Engineer: The target is a P-II family nitrogen regulator from a Bacillota bacterium.

Target sequence: MYLLVAVINHKEQLNPVLEKFLGIGIKGATILDSTGMGRTILDCEAPLVGGLRKLLLGQCRSHNATIFSVVESKEKVEEAIQAIESVTGDLNKTGIGIAFAVPLEFVKGFAG

Starting minibinder sequence: SSERMRRKMEKLMALVKEFSDALNLIIQLEELYKKAKKAGDKKLAKMAKAEANKALAKSEGIKRKIAAVLKQ

Predicted complex (target, then binder):
């Protein structure tokens, strides 16, 4: 059992990814936007030159989504990452996103 | 141990947040770059591109930190 974590840079890619997940048998996923990650308007401030910061403050919105899914095997993790990349392109390229998995010691409530 | 795994997950979630923030900034700076180019504002376009390149480099550094934490 693994916890799959993926950050998808463009929110419009989320639904196509979730459709691909269903097609490979991944039925459970939790989706967080920037607000669900504890993001506030203050968290949108980055180290920028002052004039540039002012131009961006009114545009501090989440443009990406974070996916959390429990998957049953390493093989299923690999299938899920391929499904993500079929929508986003190569995650190794800059600015696309990231996906990783962490092994889980114990899981209850997994419906398979 | 449970404490080691908890610290590992805390580090990973913090890095995921930082990565998400860097990606949001990149998108906003790319939009600003396009607007500045269309308006003929070469100074603003150069600043936006430079800051976008910094945010891209930061996002790649965060990926390496995530990979390092996963090996712990």
């Amino acid at each position: 059992m693994y916890l799959l974590v993926a950050v998808i840079n463009h929110k419009e890619q989320l639904n196509p990814v979730l459709e691909k997940f269903l097609g490979i048998g991944i039925k459970g996923a939790t989706i967080l936007d920037s607000t669900g990650m504890g993001r506030t308007i203050l968290d949108c401030e980055a180290p920028l030159v002052g004039g540039l910061r002012k131009l961006l403050l009114g545009q501090c919105r989440s443009h990406n989504a974070t996916i959390f899914s429990v998957v049953e095997s390493k093989e299923k993790v690999e299938e899920a990452i391929q499904a993500i990349e079929s929508v986003t392109g190569d995650l190794n390229k800059t600015g696309i996103g990231i996906a990783f998995a962490v092994p889980l010691e114990f899981v209850k409530g997994f419906a398979g | 141990s449970s404490e080691r795994m908890r610290r590992k997950m805390e580090k990973l979630m913090a890095l995921v947040k930082e990565f998400s923030d860097a990606l949001n900034l990149i998108i906003q700076l790319e939009e600003l770059y396009k607007k500045a180019k269309k308006a003929g504002d070469k100074k603003l376009a150069k600043m936006a591109k430079a800051e976008a390149n910094k945010a891209l480099a930061k996002s790649e550094g965060i990926k390496r930190k995530i990979a390092a934490v996963l090996k712990q």

Analyst: All the structures and binding effects we discuss are computed, not measured.

Engineer: The first candidate is E60G. In the binder's second helix, E60 rests against T94 in a target loop. What happens with glycine there?

Analyst: Predicted affinity is about the same, so the starting design remains the reference, the best design so far. G60 makes no lasting contact with the target, which suggests that the glutamate's contact with T94 contributes little.

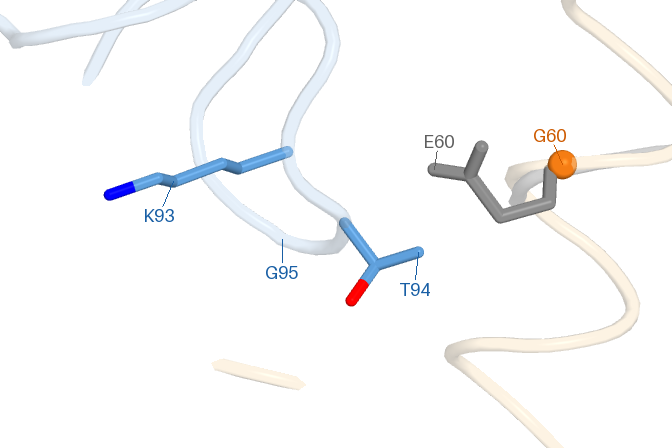
E60G beside target K93, T94 and G95, with the old side chain in gray, the new one in orange and target residues in blue. Throughout, dashed lines are the polar contacts of just the one model drawn; the text follows the consensus of the predictions, so the two can differ.

Engineer: Further along that helix, I66 packs against the target's strand residues I98 and F100. What about I66Q?

Analyst: It ranks far lower and is dropped. The prediction no longer places the binder with confidence, so there are no new contacts to trust. Most likely a polar amide is a poor partner for these hydrophobic side chains, where it would give up water without finding hydrogen bonds in return.

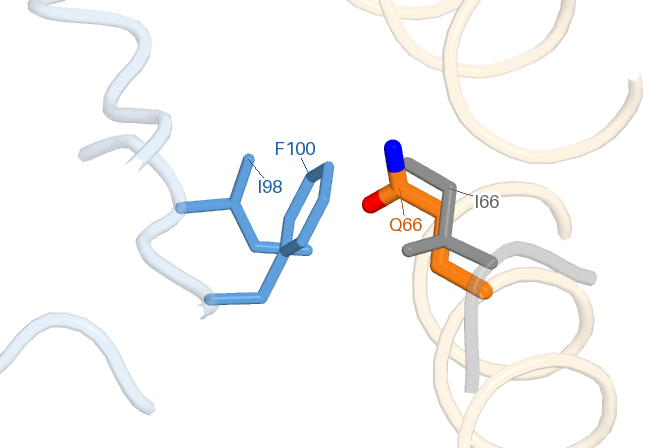
I66Q with target residues I98 and F100.

Engineer: And I66V, replacing the same isoleucine against target I98 and F100?

Analyst: The modelled interface improves, and this candidate becomes the reference. V66 keeps both partners. Valine is still hydrophobic and branched but one carbon smaller, so it may fit more comfortably. Together with the glutamine result, that points to a site suited to a compact nonpolar group.

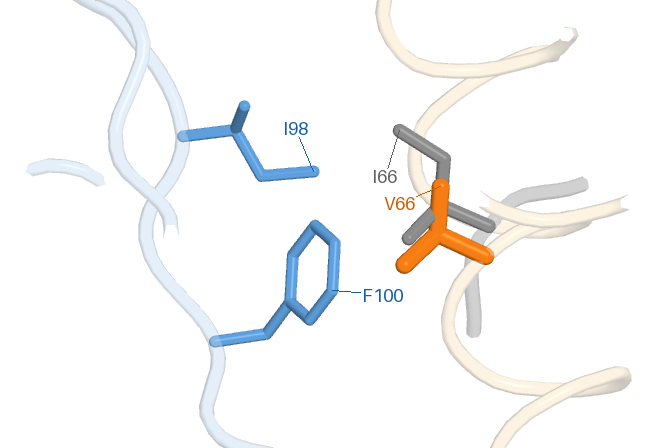
I66V with target residues I98 and F100.

Engineer: In the binder's first helix, Q28 hydrogen-bonds to the backbone of target Q59 and lies against Q59 and H63. How does Q28D fare?

Analyst: It ranks lower, so Q28 stays. The aspartate forms a salt bridge with target R61 and a hydrogen bond with H63, and binder K17 and N24 gain polar contacts too. But the hold on Q59 goes, as does the packing of binder L23 on target N64 and binder E51 on target L48. The longer, neutral glutamine may simply suit this loop better, despite the new salt bridge.

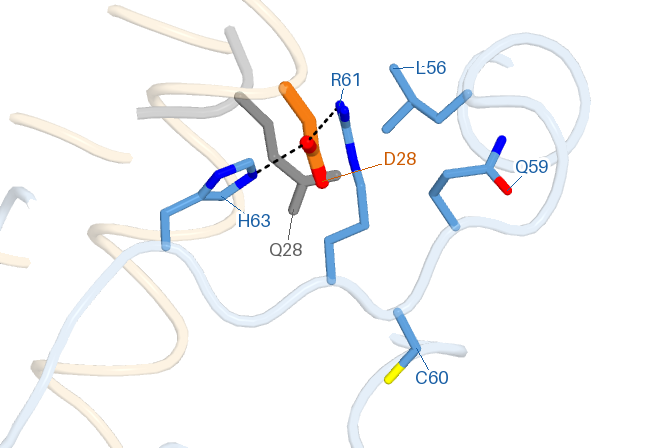
Q28D with target residues L56, Q59, C60, R61 and H63.

Engineer: Binder L23, also in the first helix, packs against target N64. What does L23F do?

Analyst: Predicted binding is essentially unchanged, and the reference keeps its leucine. The ring retains N64 and also reaches target I8, I96 and G97, while binder E51 picks up target V49. There seems to be room for an aromatic side chain, but touching more residues brings no clear advantage.

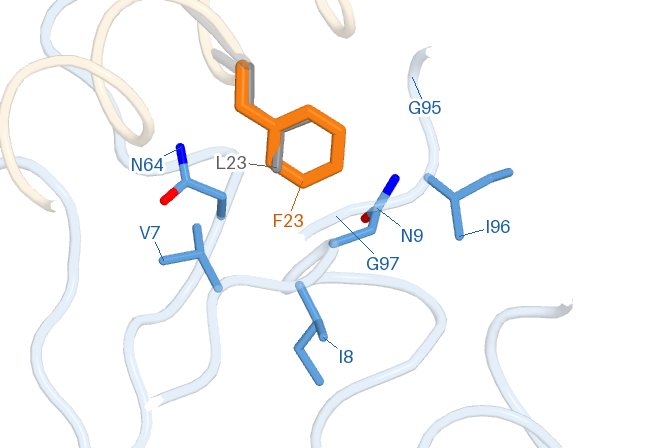
L23F with target residues V7, I8, N9, N64, G95, I96 and G97.

Engineer: Its neighbor N24 hydrogen-bonds to target H63, including its backbone. What is the outcome for N24D?

Analyst: Predicted affinity rises, and N24D joins I66V in the reference. D24 forms a salt bridge with target R39, hydrogen-bonds to S34, N64 and the backbone of H63 and N64, and packs against R39, S62 and H63. Binder K17 also gains a salt bridge with target D43. Aspartate has nearly the shape of asparagine, so the likely benefit is a negative charge set among hydrogen-bond donors and next to an arginine.

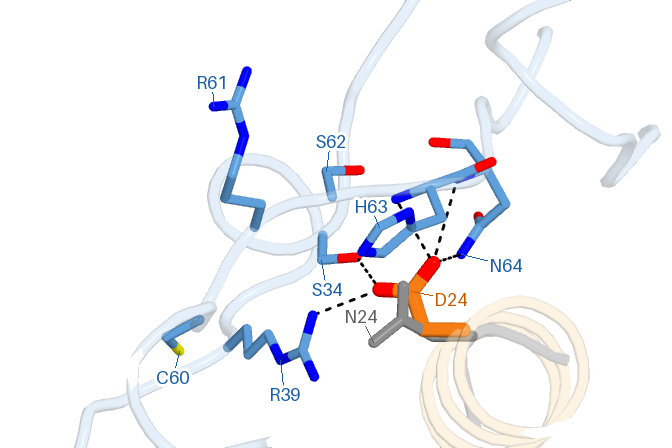
N24D with target residues S34, R39, C60, R61, S62, H63 and N64.

Engineer: Back in the second helix, binder L56 leans on target T94. What about L56K?

Analyst: This substitution is predicted to improve binding, so it is carried forward with the other two. K56 still leans on T94 and gains no partner, so the contacts don't explain the result. One possibility is that lysine's carbon chain preserves the packing while its charged tip is more at home in water.

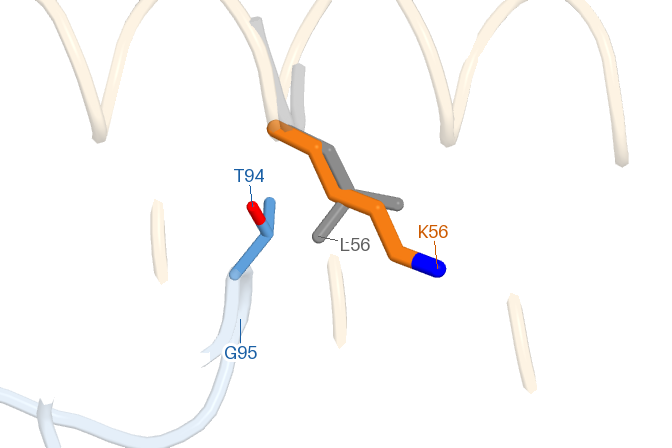
L56K with target residues T94 and G95.

Engineer: Near the end of that helix, L70 sits against target F100. Does L70V change anything?

Analyst: It ranks about level with the reference, and L70 is retained. Valine still reaches F100. Apparently either hydrophobic side chain can cover this part of the ring, and trimming it doesn't repeat the gain seen at binder position 66.

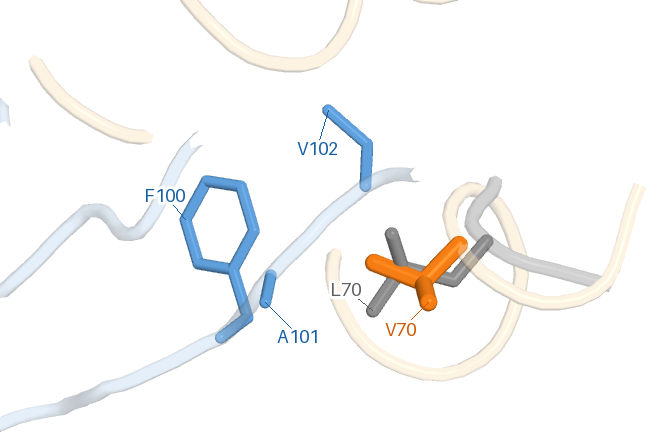
L70V with target residues F100, A101 and V102.

Engineer: M13, in the binder's first helix, packs against F68 on a target strand. How does M13W compare?

Analyst: The modelled interface deteriorates, and methionine stays. W13 keeps F68 and adds target M37, but binder D24 loses its packing against target R39. The bulky, rigid indole may nudge the helix out of position, where a flexible methionine can adapt to the surface.

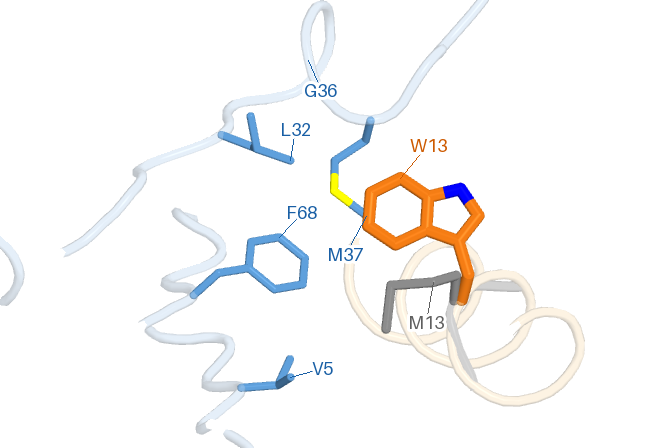
M13W with target residues V5, L32, G36, M37 and F68.

Engineer: Binder D24 now has its salt bridge with target R39 and hydrogen bonds to S34, H63 and N64. What happens with D24R?

Analyst: Predicted affinity falls, so we keep the aspartate. Of that network, R24 retains only the hydrogen bond to S34, and it brings a positive charge close to R39. Binder Q28 and M47 also lose their packing on target L56 and G50, respectively. Repulsion and extra length probably both count, which fits the order here: aspartate ranks above both neutral asparagine and positive arginine.

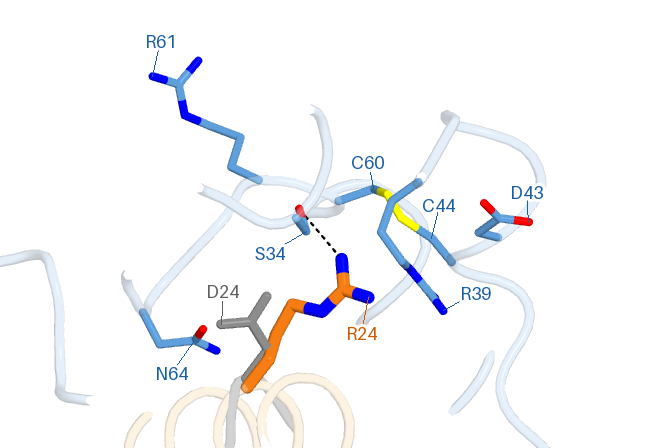
D24R with target residues S34, R39, D43, C44, C60, R61 and N64.

Engineer: E51, in the binder's second helix, lies against target V49 and L52. What about E51Y?

Analyst: That is expected to hurt, and it is set aside. Tyrosine keeps L52 but not V49. Elsewhere, binder V16 loses target M37, and binder D24 loses its hydrogen bond to target S34 and its packing on R39. Hydrophobic neighbors might seem to invite a ring, but this one may shift the binder enough to loosen contacts along the first helix.

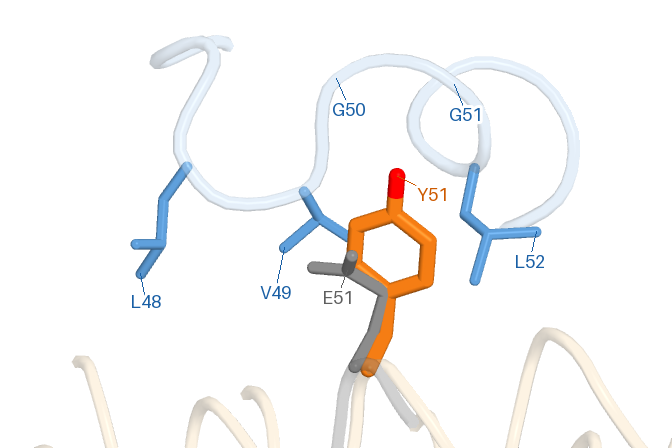
E51Y with target residues L48, V49, G50, G51 and L52.

Engineer: In that first helix, K17 forms a salt bridge with target D43. How does K17D rank?

Analyst: Far lower, so lysine remains. D17 has no stable target contact, binder V16 comes away from target M37, and binder L23 moves from target V7 toward N9 and G95. The reversal removes a salt bridge and presents a negative charge toward an acidic partner, which plausibly unsettles this stretch of the helix.

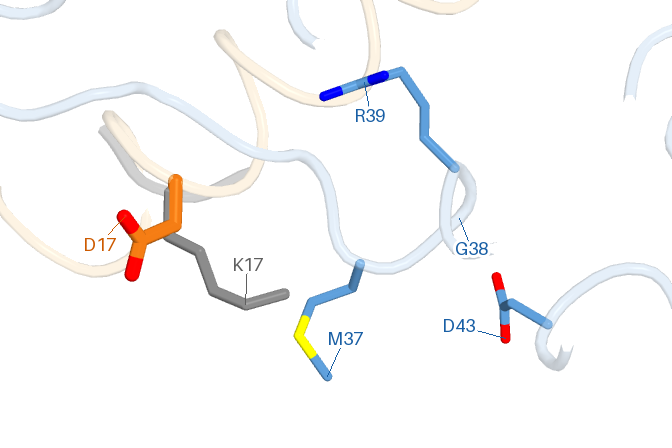
K17D with target residues M37, G38, R39 and D43.

Engineer: S1, at the binder's N-terminal tip, has no consistent contact with the target. What does S1V do?

Analyst: The candidate ranks lower and isn't kept. V1 only grazes target E105, so the contacts offer little explanation. Serine is good at capping the start of a helix and valine is not, so the cost could lie within the binder itself.

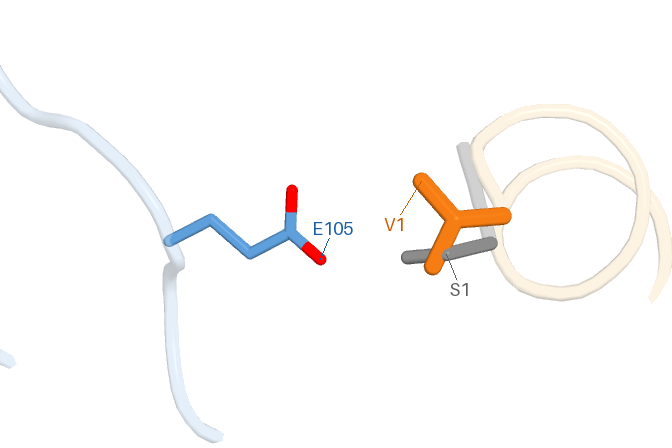
S1V with target residue E105.

Engineer: Binder I26, in the first helix, packs against G95 in a target loop. And I26M?

Analyst: It is predicted to impair binding, leaving the reference as it is. M26 still touches G95, but binder L23 trades target V7, I8 and N64 for N9 and G95, and binder I27 picks up target H10. I infer that the branched isoleucine helps seat the helix, while the longer methionine lets it settle differently.

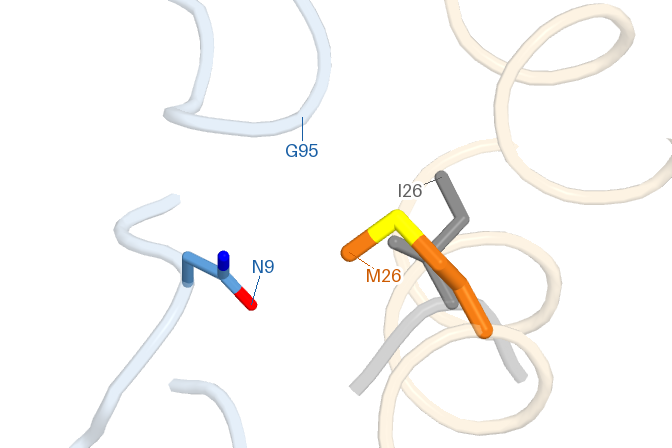
I26M with target residues N9 and G95.

Engineer: Next door, binder L25 packs against target L48. What comes of L25P?

Analyst: Predicted affinity drops, and the leucine is kept. Proline hardly reaches L48. Binder K17 loses its salt bridge with target D43, and binder V16 loses target M37. Proline lacks the backbone NH that a helix needs for hydrogen bonding, so it probably distorts the helix as well as removing a hydrophobic contact.

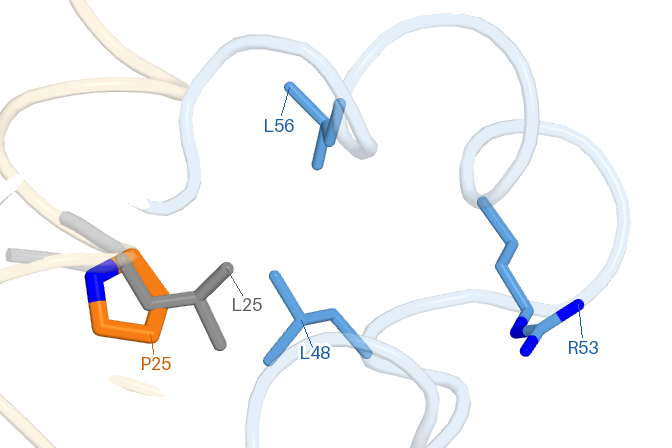
L25P with target residues L48, R53 and L56.

Engineer: Toward the end of the first helix, K35 just brushes target L57. How about K35W?

Analyst: The modelled interface deteriorates, so K35 stays. Tryptophan finds no lasting partner on the target. Farther away, binder K17 loses its salt bridge with target D43 and binder D24 its packing on target R39. The local contacts don't account for those shifts, though a large hydrophobic ring left without a partner may be a liability.

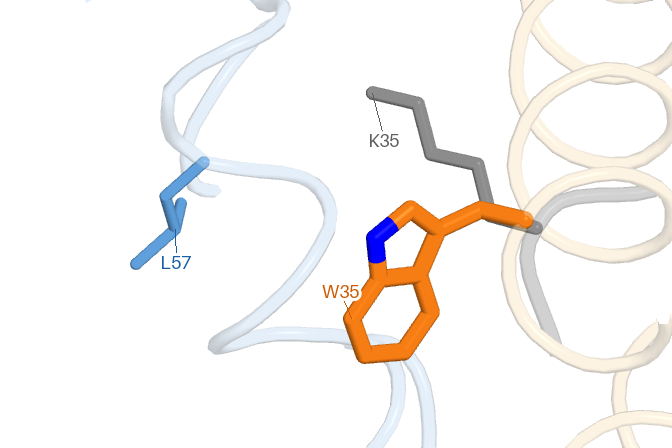
K35W with target residue L57.

Engineer: K42, in the binder's second helix, makes no regular contact with the target. Does K42E matter?

Analyst: Predicted affinity holds about steady, and the substitution isn't adopted. E42 stays clear of the target too. The contrast with K17D suggests that the effect of reversing a charge depends on whether it has a partner across the interface.

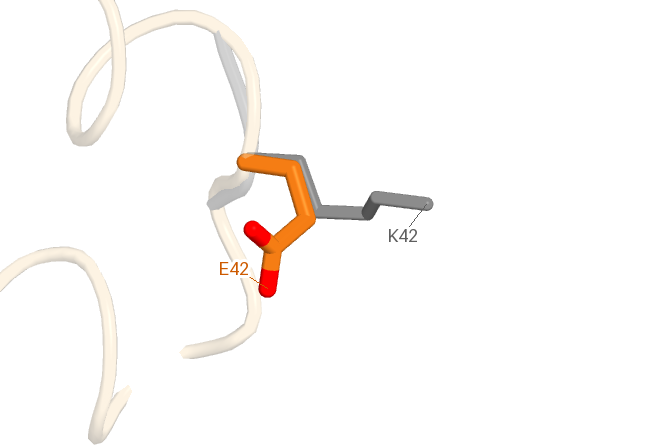
K42E, with no target residue close enough to be drawn.

Engineer: Binder S20, in the first helix, hydrogen-bonds to target S34 and N64, with a backbone hydrogen bond to N64 as well. What happens with S20N?

Analyst: Predicted affinity falls sharply, and serine is retained. N20 keeps the backbone bond, packs on N64 and hydrogen-bonds to target T66, but the serine's side-chain bonds to S34 and N64 are gone. Binder L23 also slips off target V7, I8 and N64. The small hydroxyl seems to fit a geometry that another polar group cannot reproduce.

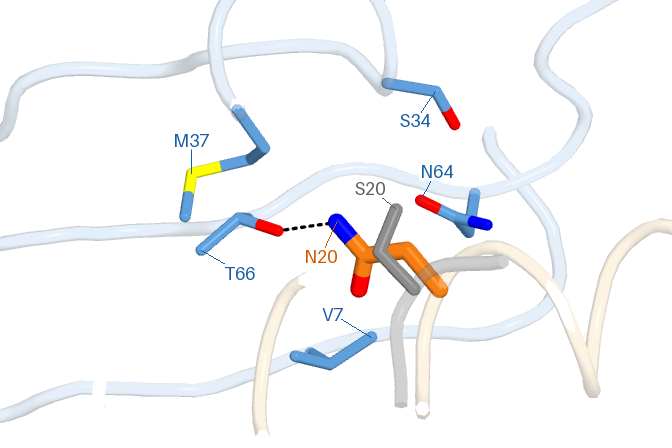
S20N with target residues V7, S34, M37, N64 and T66.

Engineer: And S20F, in place of that same serine bonded to target S34 and N64?

Analyst: It ranks lower than the reference and is not taken up. F20 keeps the backbone bond to N64 and packs against target V7, D33, S34, M37, R39, S62, N64 and A65. However, the hydroxyl's bonds are again missing, binder V16 loses target M37, and binder L23 loses target V7 and I8. The penalty is smaller than for asparagine, so size alone isn't the explanation. Broad packing may partly repay the lost hydrogen bonds.

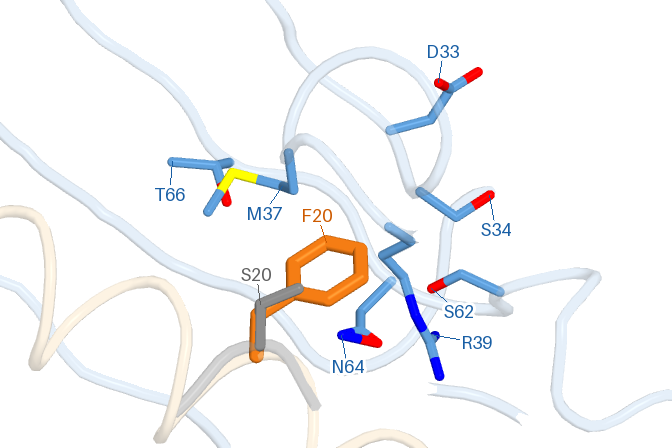
S20F with target residues D33, S34, M37, R39, S62, N64 and T66.

Engineer: Which design comes out best overall?

Analyst: The one carrying N24D/L56K/I66V. It ranks far higher than the starting design, and its interface is predicted with confidence.

Final sequence: SSERMRRKMEKLMALVKEFSDALDLIIQLEELYKKAKKAGDKKLAKMAKAEANKAKAKSEGIKRKVAAVLKQ

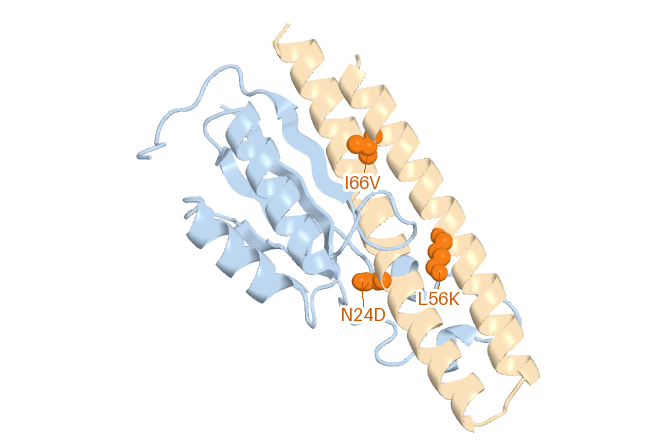
The whole final complex, with the target in pale blue, the binder in pale orange and the side chains that differ from the start as orange spheres.

Engineer: So what does this target want from a binder?

Analyst: The predictions favor a precise polar center with hydrophobic packing on either side. At the center, they favor serine at binder position 20, bonded to target S34 and N64, aspartate at 24, paired with target R39, and lysine at 17, facing target D43.

On one side, binder M9, L12, M13, V16, F19, L23, V66 and L70 cover the target's strands, including V7, F68, I98, F100 and V102. Position 66 does best with a compact hydrophobic residue, while 23 tolerates phenylalanine and 70 valine. Nearby, isoleucine is favored at binder position 26 against target G95 and lysine at 56 against target T94, and binder K63 bonds to the backbone of target L91 and K93. On the other side, binder L25, L29, L32, L44, M47 and E51 meet the leucine-rich stretch from target L48 to L56. Several of these packing residues, along with K63, were never varied, so their importance is inferred from contacts alone.

The predictions argue most strongly against glutamine at binder position 66, aspartate at 17 and asparagine at 20. They also disfavor arginine at 24, aspartate at 28, proline within the first helix, and large rings at 13, 20, 35 or 51. Above all, they favor side chains that preserve the central polar network and the seating of the first helix over ones that merely touch more of the target.